A glutamate on one of the target's helices sat amid hydrogen bonds and a salt bridge from an antibody's heavy chain. The target was a flavobacterial protein containing an acyl-ACP thioesterase N-terminal hotdog domain, and the binder was an Fv, the paired heavy-chain and light-chain variable domains. All structures and binding effects described here were computed, not measured.

Target sequence: MFEKKIRVQQSDLDQLEHVNNVKYVDWVQDIALEHWNKKAPLEMQEKWVWVMTKHCIEYRKASFLGNTISVKTYLESSNGAMATRIVEFYNESDNKASVTSTTSWCLLDASTFKPKRIPEDVSAVFIE

Starting Fv: VH: EVQLQQSGAELVKAGASVKLSCPASGLDLTDYSVHWVKQRPEQGLEWIGRIFFDTGKTKFDPKFQGKATITADTSSNTAYLQLSSLTSEDTAVYYCARTSAGAFAYWGQGTTLTVSS VL: DIQMTQSSSSFSVSLGDRVTITCKATEDIKSHLAWYQQKPGSAPRLLISGASKLQTGVPSRFSGSGSGKDYTLSITSLQTEDVATYYCQQVYGLLPTFGGGTKLEIK

Predicted starting complex, target first:
Amino acid sequence: MFEKKIRVQQSDLDQLEHVNNVKYVDWVQDIALEHWNKKAPLEMQEKWVWVMTKHCIEYRKASFLGNTISVKTYLESSNGAMATRIVEFYNESDNKASVTSTTSWCLLDASTFKPKRIPEDVSAVFIE
Amino acid sequence: EVQLQQSGAELVKAGASVKLSCPASGLDLTDYSVHWVKQRPEQGLEWIGRIFFDTGKTKFDPKFQGKATITADTSSNTAYLQLSSLTSEDTAVYYCARTSAGAFAYWGQGTTLTVSS
Amino acid sequence: DIQMTQSSSSFSVSLGDRVTITCKATEDIKSHLAWYQQKPGSAPRLLISGASKLQTGVPSRFSGSGSGKDYTLSITSLQTEDVATYYCQQVYGLLPTFGGGTKLEIK
């Protein structure tokens, strides 16, 4: 489990004064990268790169200017070269996620850009 | 049992070169890095460098650049450390190690190198 | 380069003691810290990875803690076989550097 908090800024809003749906897509990619960069040793970051291949996102409840959003993420599963990541957005003290995301990621060798089976070493990075 | 069986002790004259081997038995090196560590008599551990076993890409501590060369032979499942222009400062035990989650989980038994004048 | 400092080069200890060894990094290493035990004539043995993850086969009297720049290795109820030199190592940076080592000696 990896988490952070985001305070909604004016620049995050759409014309309806709700957090823009596209902004959540940015936040999903940001927290996934942040999780990898904070947990993986720099040697692993030189060896491996992740590319997203699929994004499914569900918008259940709007959030507004000045709201604090708790963002939580973890790897749900992995198989071969592929990992599935969950991202959940909780507005203020709500106990149900306002937005949920499921993403599929492929592990590539950073020098060849070929898919590689996720080593036990790499999957261990996400388990805390 | 899985292990890294390093080559035997070496006695080599100053100015020469030596190549130390680190064959793996029952241990997958393919998607991992192999590291080399120097330990002088009664001294601590010094990291020399590493190689990504499958691609051959290396990185070294700056003080070993020009001194050390690290190679891998995927067909024999072996990593190598070559040391050039040997001096008495190179007299040490040299360990190879394979990582697990960045930590050095598997160590060879070490190769003692003695450089004579 | 991230430098690792172990503040004590040696400790005089008695069997049954609780021993604490400290290690300080010059930068935040995000808990990418390993502890090794080395006995004379032998290769180092990995005890702890990720600052606190005890390795398989390592006795439960060993534990690790810390975050950021400051880390500790603890041994509760010291045994004869625990007399060794202990090294920390950061594995976060591109140059994985070792601490200078801490030798335990029996009084």
């Amino acid at each position: 489990m990896f988490e952070k908090k985001i305070r909604v800024q004016q620049s995050d809003l759409d014309q309806l004064e709700h957090v823009n749906n596209v902004k959540y897509v940015d936040w999903v990619q940001d927290i996934a990268l942040e999780h990898w960069n904070k947990k993986a040793p720099l040697e692993m970051q030189e060896k491996w790169v992740w590319v997203m291949t699929k994004h499914c996102i569900e918008y259940r409840k709007a959030s507004f200017l000045g709201n604090t959003i708790s963002v939580k993420t973890y790897l749900e599963s992995s198989n071969g070269a592929m990992a599935t990541r969950i991202v959940e957005f909780y507005n203020e003290s709500d106990n149900k996620a306002s937005v949920t995301s499921t993403t599929s990621w492929c592990l590539l060798d950073a020098s060849t850009f070929k898919p590689k089976r996720i080593p036990e070493d790499v999957s261990a990075v996400f388990i805390e | 049992e899985v292990q890294l069986q390093q080559s035997g002790a070496e006695l080599v004259k100053a100015g020469a070169s030596v190549k130390l081997s680190c064959p793996a038995s029952g241990l997958d090196l393919t998607d991992y890095s192999v590291h080399w560590v120097k330990q002088r008599p009664e001294q601590g551990l010094e990291w020399i460098g590493r190689i990504f076993f499958d691609t051959g890409k290396t990185k070294f501590d700056p003080k070993f650049q020009g001194k050390a060369t690290i190679t891998a032979d995927t067909s024999s499942n072996t990593a190598y450390l070559q040391l050039s222009s040997l001096t008495s400062e190179d007299t040490a035990v040299y360990y190879c190690a394979r990582t697990s989650a960045g930590a050095f989980a598997y160590w060879g038994q070490g190769t003692t190198l003695t450089v004579s004048s | 380069d991230i430098q690792m400092t172990q503040s004590s080069s040696s400790f005089s200890v008695s069997l049954g003691d609780r021993v604490t060894i400290t290690c300080k990094a010059t930068e935040d290493i995000k808990s990418h810290l390993a502890w090794y035990q080395q006995k004379p004539g032998s290769a180092p043995r990995l005890l702890i990875s990720g600052a606190s993850k005890l390795q398989t086969g390592v006795p439960s009297r060993f534990s690790g803690s810390g975050s950021g720049k400051d880390y500790t290795l603890s041994i509760t109820s010291l045994q004869t076989e625990d007399v060794a030199t202990y090294y920390c190592q950061q594995v976060y940076g591109l140059l994985p550097t070792f601490g200078g080592g801490t030798k335990l000696e029996i009084k």

Numbering runs sequentially along each chain rather than by an antibody scheme. Binder residues are labelled heavy-chain or light-chain, and the residues they contact are the target's.

That glutamate, E43, met heavy-chain S33, H35, R50 and F52. The heavy chain also reached K47, W48, K116 and D121, while the light chain lay along the target from K39 to L42. Each variant was built on and compared with the working design, the best one so far.

## Variant 1: heavy-chain R50N/F52L, light-chain Y92M

In CDR-H2, heavy-chain R50 formed salt bridges with E43 and E46, and F52 rested against E43 and K47. Light-chain Y92, in CDR-L3, lay against L42 and shared a backbone hydrogen bond with it.

Next to the working design, this variant was predicted to bind far worse. It could not be placed reliably on the target. Losing a positive charge beside the glutamates, or the neighbouring ring, could have been responsible, but the edits were not separable here.

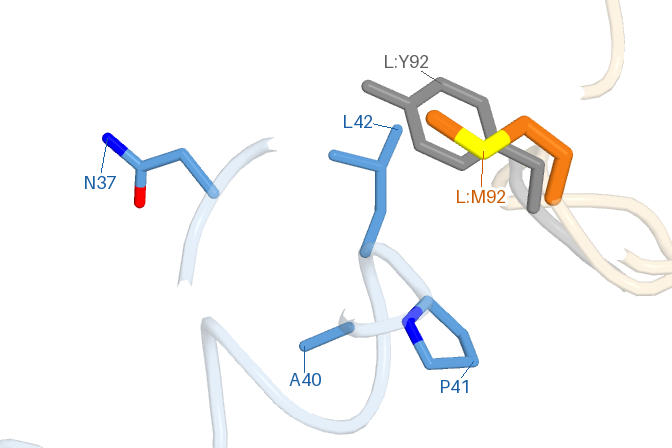
Light-chain Y92M near target N37, A40, P41 and L42, with the old side chain gray, the new one orange and target residues blue. Only one of the repeated predictions is pictured each time, with dashes for its possible hydrogen bonds; only those that persist from model to model count as bonds in the text.

## Variant 2: heavy-chain S33P/R50G/F52E

All three original residues met E43: S33 through a hydrogen bond, R50 through a salt bridge and F52 through its ring.

The model suggested that these edits severely hindered recognition, and it found no dependable binding arrangement. Proline and glycine cannot supply those polar contacts, and a new glutamate could repel E43, so any of the edits may have contributed.

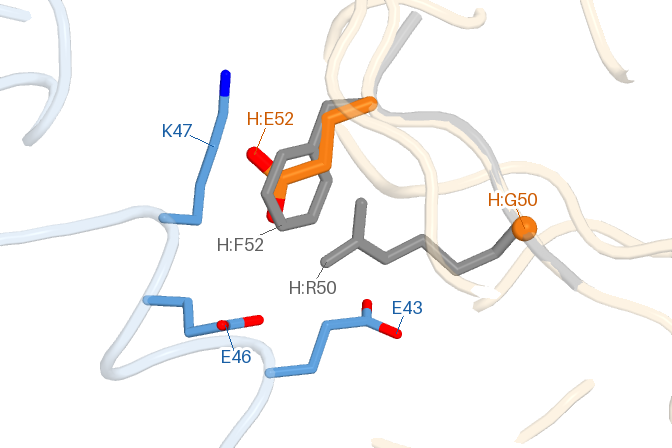
Heavy-chain F52E/R50G, overlaid on the working design's pose, with target E43, E46 and K47.

## Variant 3: heavy-chain Y32M

Heavy-chain Y32, in CDR-H1, leaned against D121 on a second target helix.

The predicted effect of Y32M was to reduce binding, and the variant's position on the target was uncertain. A flexible methionine probably could not replace the broad, rigid face of tyrosine.

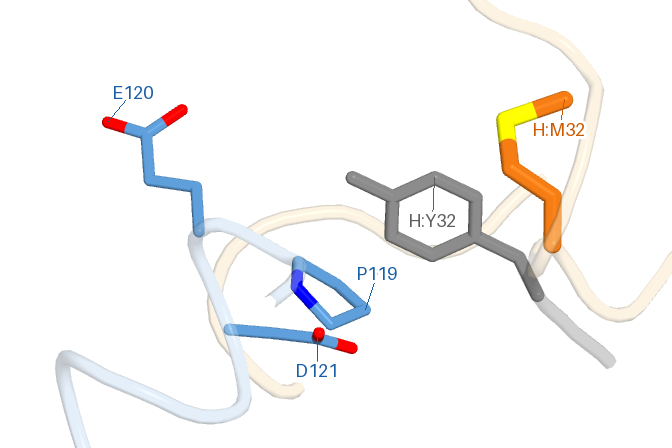
Heavy-chain Y32M with target P119, E120 and D121.

## Variant 4: light-chain Y92M

This edit to the tyrosine touching L42 now came alone.

Following Y92M, the target was expected to be bound about as well as before, and the working design stood. Methionine kept both the backbone hydrogen bond and the contact with L42. That bond needs no particular side chain, and either greasy group can suit a leucine. The heavy-chain edits thus became the likelier cause of the loss in variant 1.

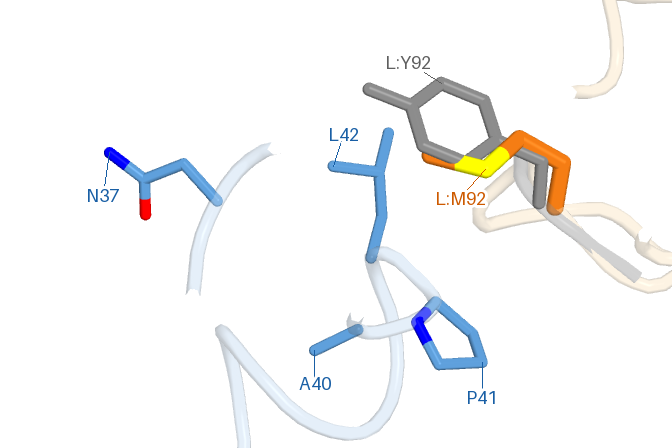
Light-chain Y92M with target N37, A40, P41 and L42.

## Variant 5: heavy-chain F52V/T55P, light-chain G93P

Heavy-chain F52 lay against E43 and K47, while T55 only grazed K47, D109 and S111. Light-chain G93 brushed L42.

The computed call was much weaker binding, with no trustworthy placement of the Fv. Valine offers less surface than phenylalanine, and either proline might have distorted its loop.

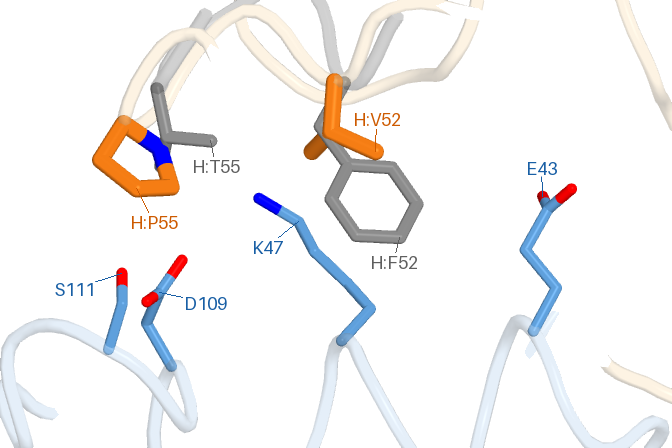
Heavy-chain F52V/T55P, overlaid on the working design's pose, with target E43, K47, D109 and S111.

## Variant 6: heavy-chain D54N

Heavy-chain D54 formed salt bridges with K47 and K116, but also sat near the like-charged D109.

D54N was predicted to reduce binding sharply, and no convincing complex emerged. Asparagine keeps the size of aspartate while dropping its charge, so attraction to the lysines apparently outweighed any repulsion from D109.

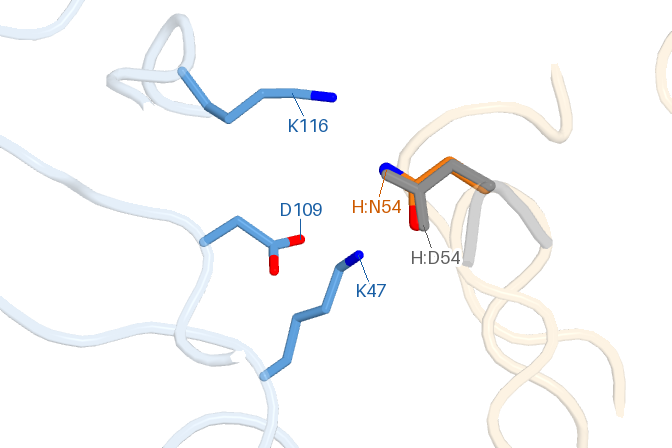
Heavy-chain D54N, overlaid on the working design's pose, with target K47, D109 and K116.

## Variant 7: light-chain S31D

Light-chain S31, in CDR-L1, had no consistent contact with the target.

Compared with the working design, S31D was predicted to bind better, and it was carried forward. The aspartate made no lasting contact either, so contacts did not explain the gain. Longer-range attraction to target K38 and K39 was one possibility.

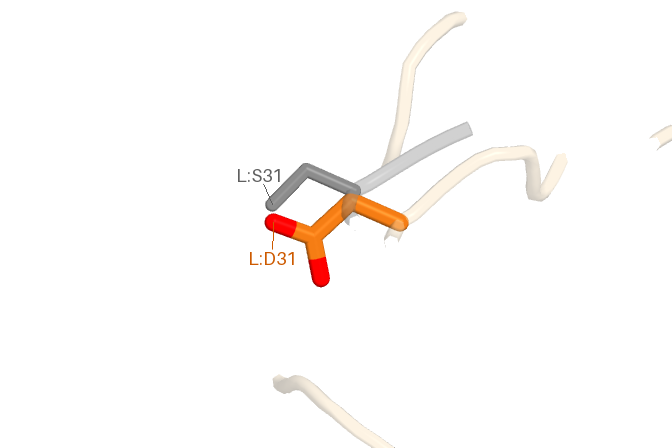
Light-chain S31D, with no target residue close enough to be drawn.

## Variant 8: heavy-chain S100Y

Heavy-chain S100, in CDR-H3, only just reached D121.

The model suggested that S100Y enhanced recognition, and the edit joined the working design. Tyrosine spread across E120, D121 and A124. Its ring probably covered helix surface that serine was too small to reach, since even acidic residues have carbon atoms for a ring to rest on.

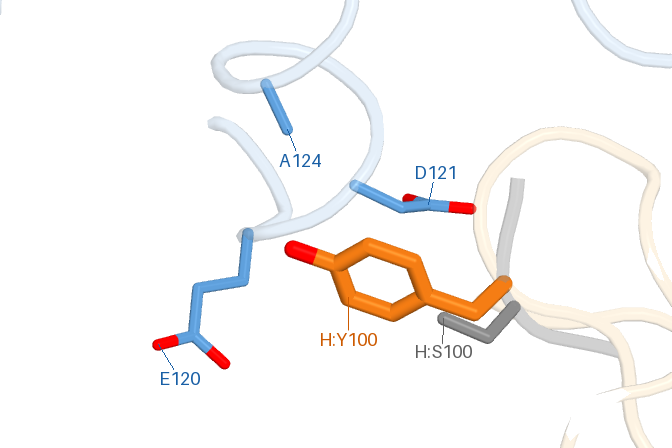
Heavy-chain S100Y with target E120, D121 and A124.

## Variant 9: heavy-chain F52S/D54N/K57S

Within CDR-H2, F52 contacted E43 and K47, D54 paired with K47 and K116, and K57 skimmed S111.

Together these edits were computed to cut binding heavily, leaving the Fv without a reliable position. D54N had done as much alone in an earlier background, so little could be learned about the two serines.

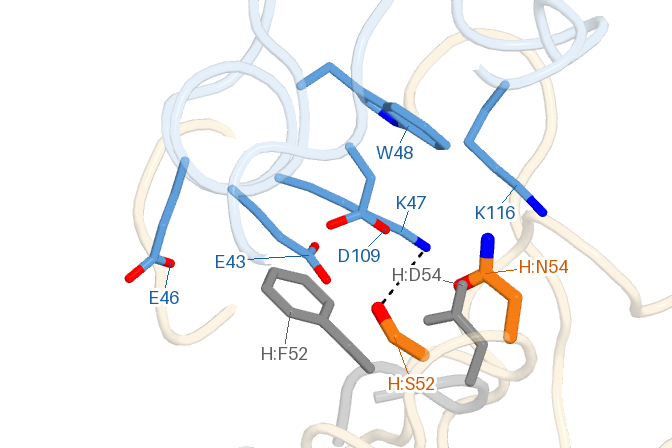
Heavy-chain D54N/F52S with target E43, E46, K47, W48, D109 and K116.

## Variant 10: heavy-chain D31M

Heavy-chain D31 touched W48 and P119 and formed a salt bridge with K116.

After D31M, predicted binding was about the same, and the edit was not adopted. Methionine lay against W48, K116, R117 and P119, but K116 lost its salt bridges to both heavy-chain D31 and D54. Added nonpolar contact seemed to balance the lost charge pairing.

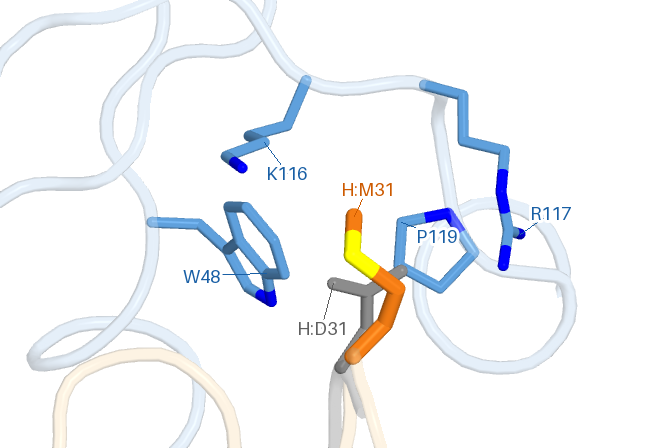
Heavy-chain D31M with target W48, K116, R117 and P119.

## Variant 11: heavy-chain Y32K, light-chain V91R/Y92M

Heavy-chain Y32 rested on D121. Light-chain V91 grazed P41, and Y92 held L42 through side chain and backbone.

The predicted verdict was far worse binding. Heavy-chain K32 still touched D121 and gained a salt bridge with E120, while light-chain R91 gained one with E43. However, the backbone hydrogen bonds from light-chain position 92 to L42 and from heavy-chain A101 to D121 disappeared. The long charged side chains may have shifted the fit at a cost their salt bridges could not repay.

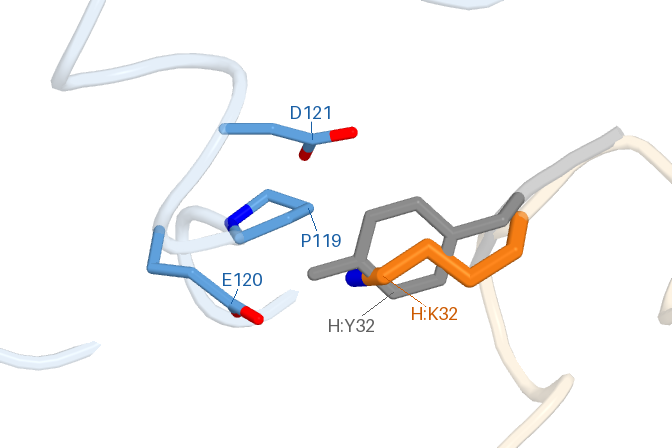
Heavy-chain Y32K with target P119, E120 and D121.

## Variant 12: heavy-chain F52I

Heavy-chain F52, spanning E43 and K47, was now edited alone.

F52I was predicted to weaken binding greatly. Isoleucine kept the K47 contact but not the one with E43. Heavy-chain R50 and light-chain L94 came to rest against E43, while heavy-chain H35 lost its hydrogen bond to E43 and R50 its salt bridge with E46. The flat ring seemed to support this polar network, consistent with the poor predictions for every variant that replaced it.

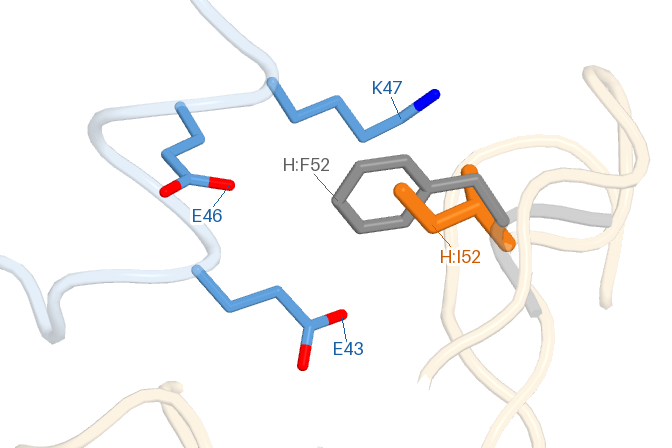
Heavy-chain F52I with target E43, E46 and K47.

## Variant 13: heavy-chain T55S

Heavy-chain T55 made only glancing contact with K47, D109 and S111.

Beside the working design, T55S was predicted to bind about equally well and was not kept. Serine brushed only S111, and heavy-chain F52 gained contact with E46. The threonine methyl group apparently contributed little.

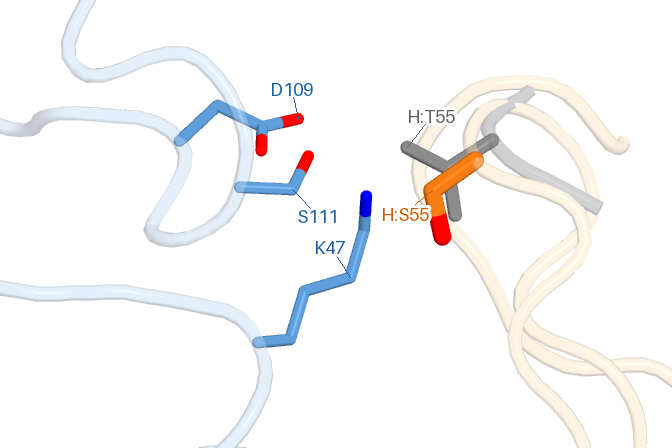
Heavy-chain T55S with target K47, D109 and S111.

## Variant 14: heavy-chain D31M/K57R, light-chain H32L

Heavy-chain D31 touched W48 and P119 and paired with K116, while K57 skimmed S111. Light-chain H32 lay along K39, A40 and P41 and, by this stage, hydrogen-bonded to the K38 backbone.

The model suggested that this combination improved recognition, and it became the working design. Heavy-chain M31 again met W48, K116, R117 and P119, and D54 again lost its bridge to K116. Heavy-chain R57 settled against S111 and hydrogen-bonded to it and to the E46 backbone, as arginine's broad, donor-rich tip allows. Light-chain L32 kept only P41, a fitting nonpolar partner.

Because D31M alone had been neutral, the gain probably involved the other edits. The arginine's bonds were a plausible source, but neither K57R nor H32L was tested separately.

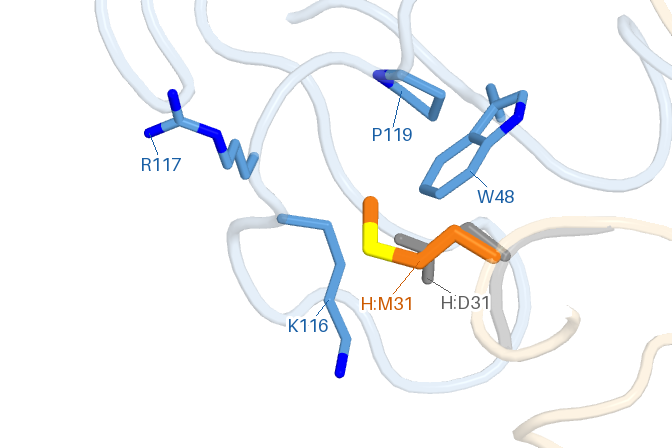
Heavy-chain D31M with target W48, K116, R117 and P119.

## Variant 15: heavy-chain Y100N

Heavy-chain Y100 covered E120, D121 and A124.

The computed effect of Y100N was a large drop in binding. Asparagine scarcely reached D121, much like the original serine, which supported the idea that this position benefited from a large ring.

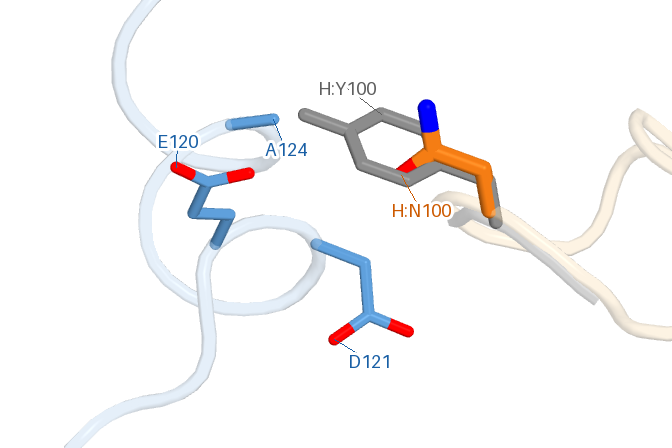
Heavy-chain Y100N with target E120, D121 and A124.

## Variant 16: heavy-chain Y32D

Heavy-chain Y32 now rested against both P119 and D121.

Following Y32D, the target was expected to be bound far more weakly. Aspartate only grazed those residues, and heavy-chain M31 lost W48, R117 and P119. Heavy-chain T99 and the Y100 backbone gained hydrogen bonds to D121, and A101 reached A124, evidently without compensating. As with methionine and lysine here, losing the ring was a likely cost, perhaps compounded by repulsion from the acidic helix.

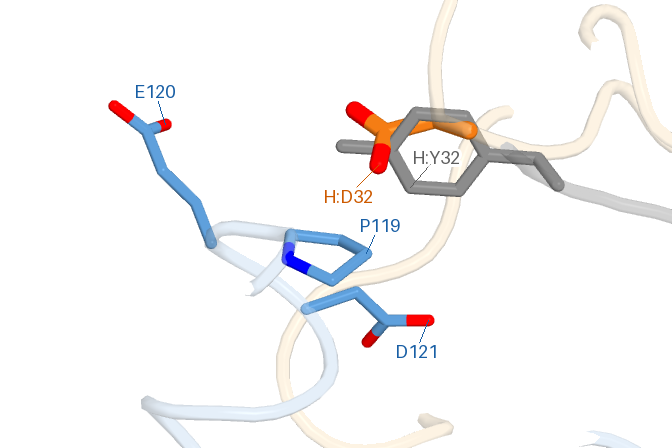
Heavy-chain Y32D with target P119, E120 and D121.

## Variant 17: heavy-chain Y100H, light-chain L32Q/G93I

Heavy-chain Y100 lay across E120, D121 and A124. Light-chain L32 touched P41, and G93 brushed L42.

The modelled call was much poorer binding. Heavy-chain H100 retained only E120. Light-chain Q32 kept P41 and added a hydrogen bond to the K39 backbone, while I93 met L42 and L94 lost it. Reduced helix coverage fitted the earlier results at heavy-chain position 100, though crowding near L42 may also have mattered.

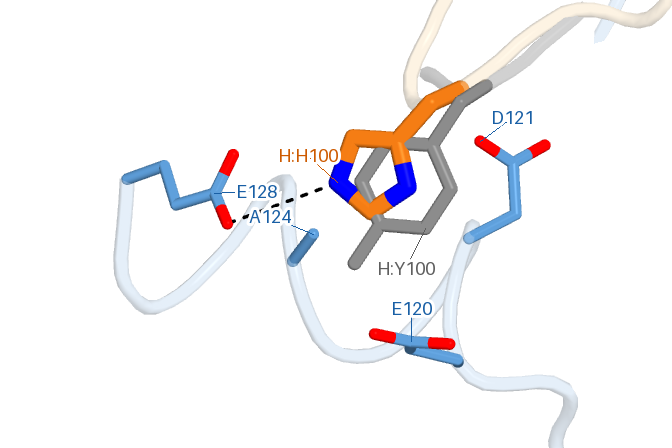
Heavy-chain Y100H with target E120, D121, A124 and E128.

## The final design and what the target wants

Variant 14 was the best overall, carrying heavy-chain D31M/K57R/S100Y and light-chain S31D/H32L. It was predicted to bind far better than the starting Fv, with a confidently modelled interface.

Final Fv: VH: EVQLQQSGAELVKAGASVKLSCPASGLDLTMYSVHWVKQRPEQGLEWIGRIFFDTGRTKFDPKFQGKATITADTSSNTAYLQLSSLTSEDTAVYYCARTYAGAFAYWGQGTTLTVSS VL: DIQMTQSSSSFSVSLGDRVTITCKATEDIKDLLAWYQQKPGSAPRLLISGASKLQTGVPSRFSGSGSGKDYTLSITSLQTEDVATYYCQQVYGLLPTFGGGTKLEIK

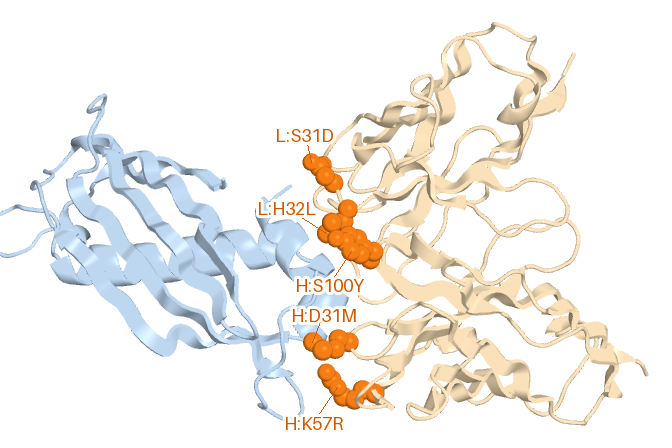
The whole final complex, with the target pale blue, the binder pale orange and side chains that differ from the start as orange spheres.

The predictions favored aromatic rings at three heavy-chain positions: F52 against E43 and K47, Y32 against P119 and D121, and Y100 across E120, D121 and A124. They also favored a negative charge at heavy-chain 54, facing K47. Heavy-chain S33, H35 and R50 supplied polar partners for E43 in the best design, although none was edited alone.

Elsewhere there was more latitude. Heavy-chain 31 accepted aspartate or methionine, heavy-chain 55 threonine or serine, and light-chain 92 tyrosine or methionine beside L42. Light-chain D31 was favored without a clear contact, while heavy-chain R57 and light-chain L32 were supported only as part of a combination.

The predictions argued against replacing the three rings with smaller or nonaromatic side chains, neutralizing heavy-chain D54, or gaining salt bridges at the expense of the backbone hydrogen bonds to L42 and D121.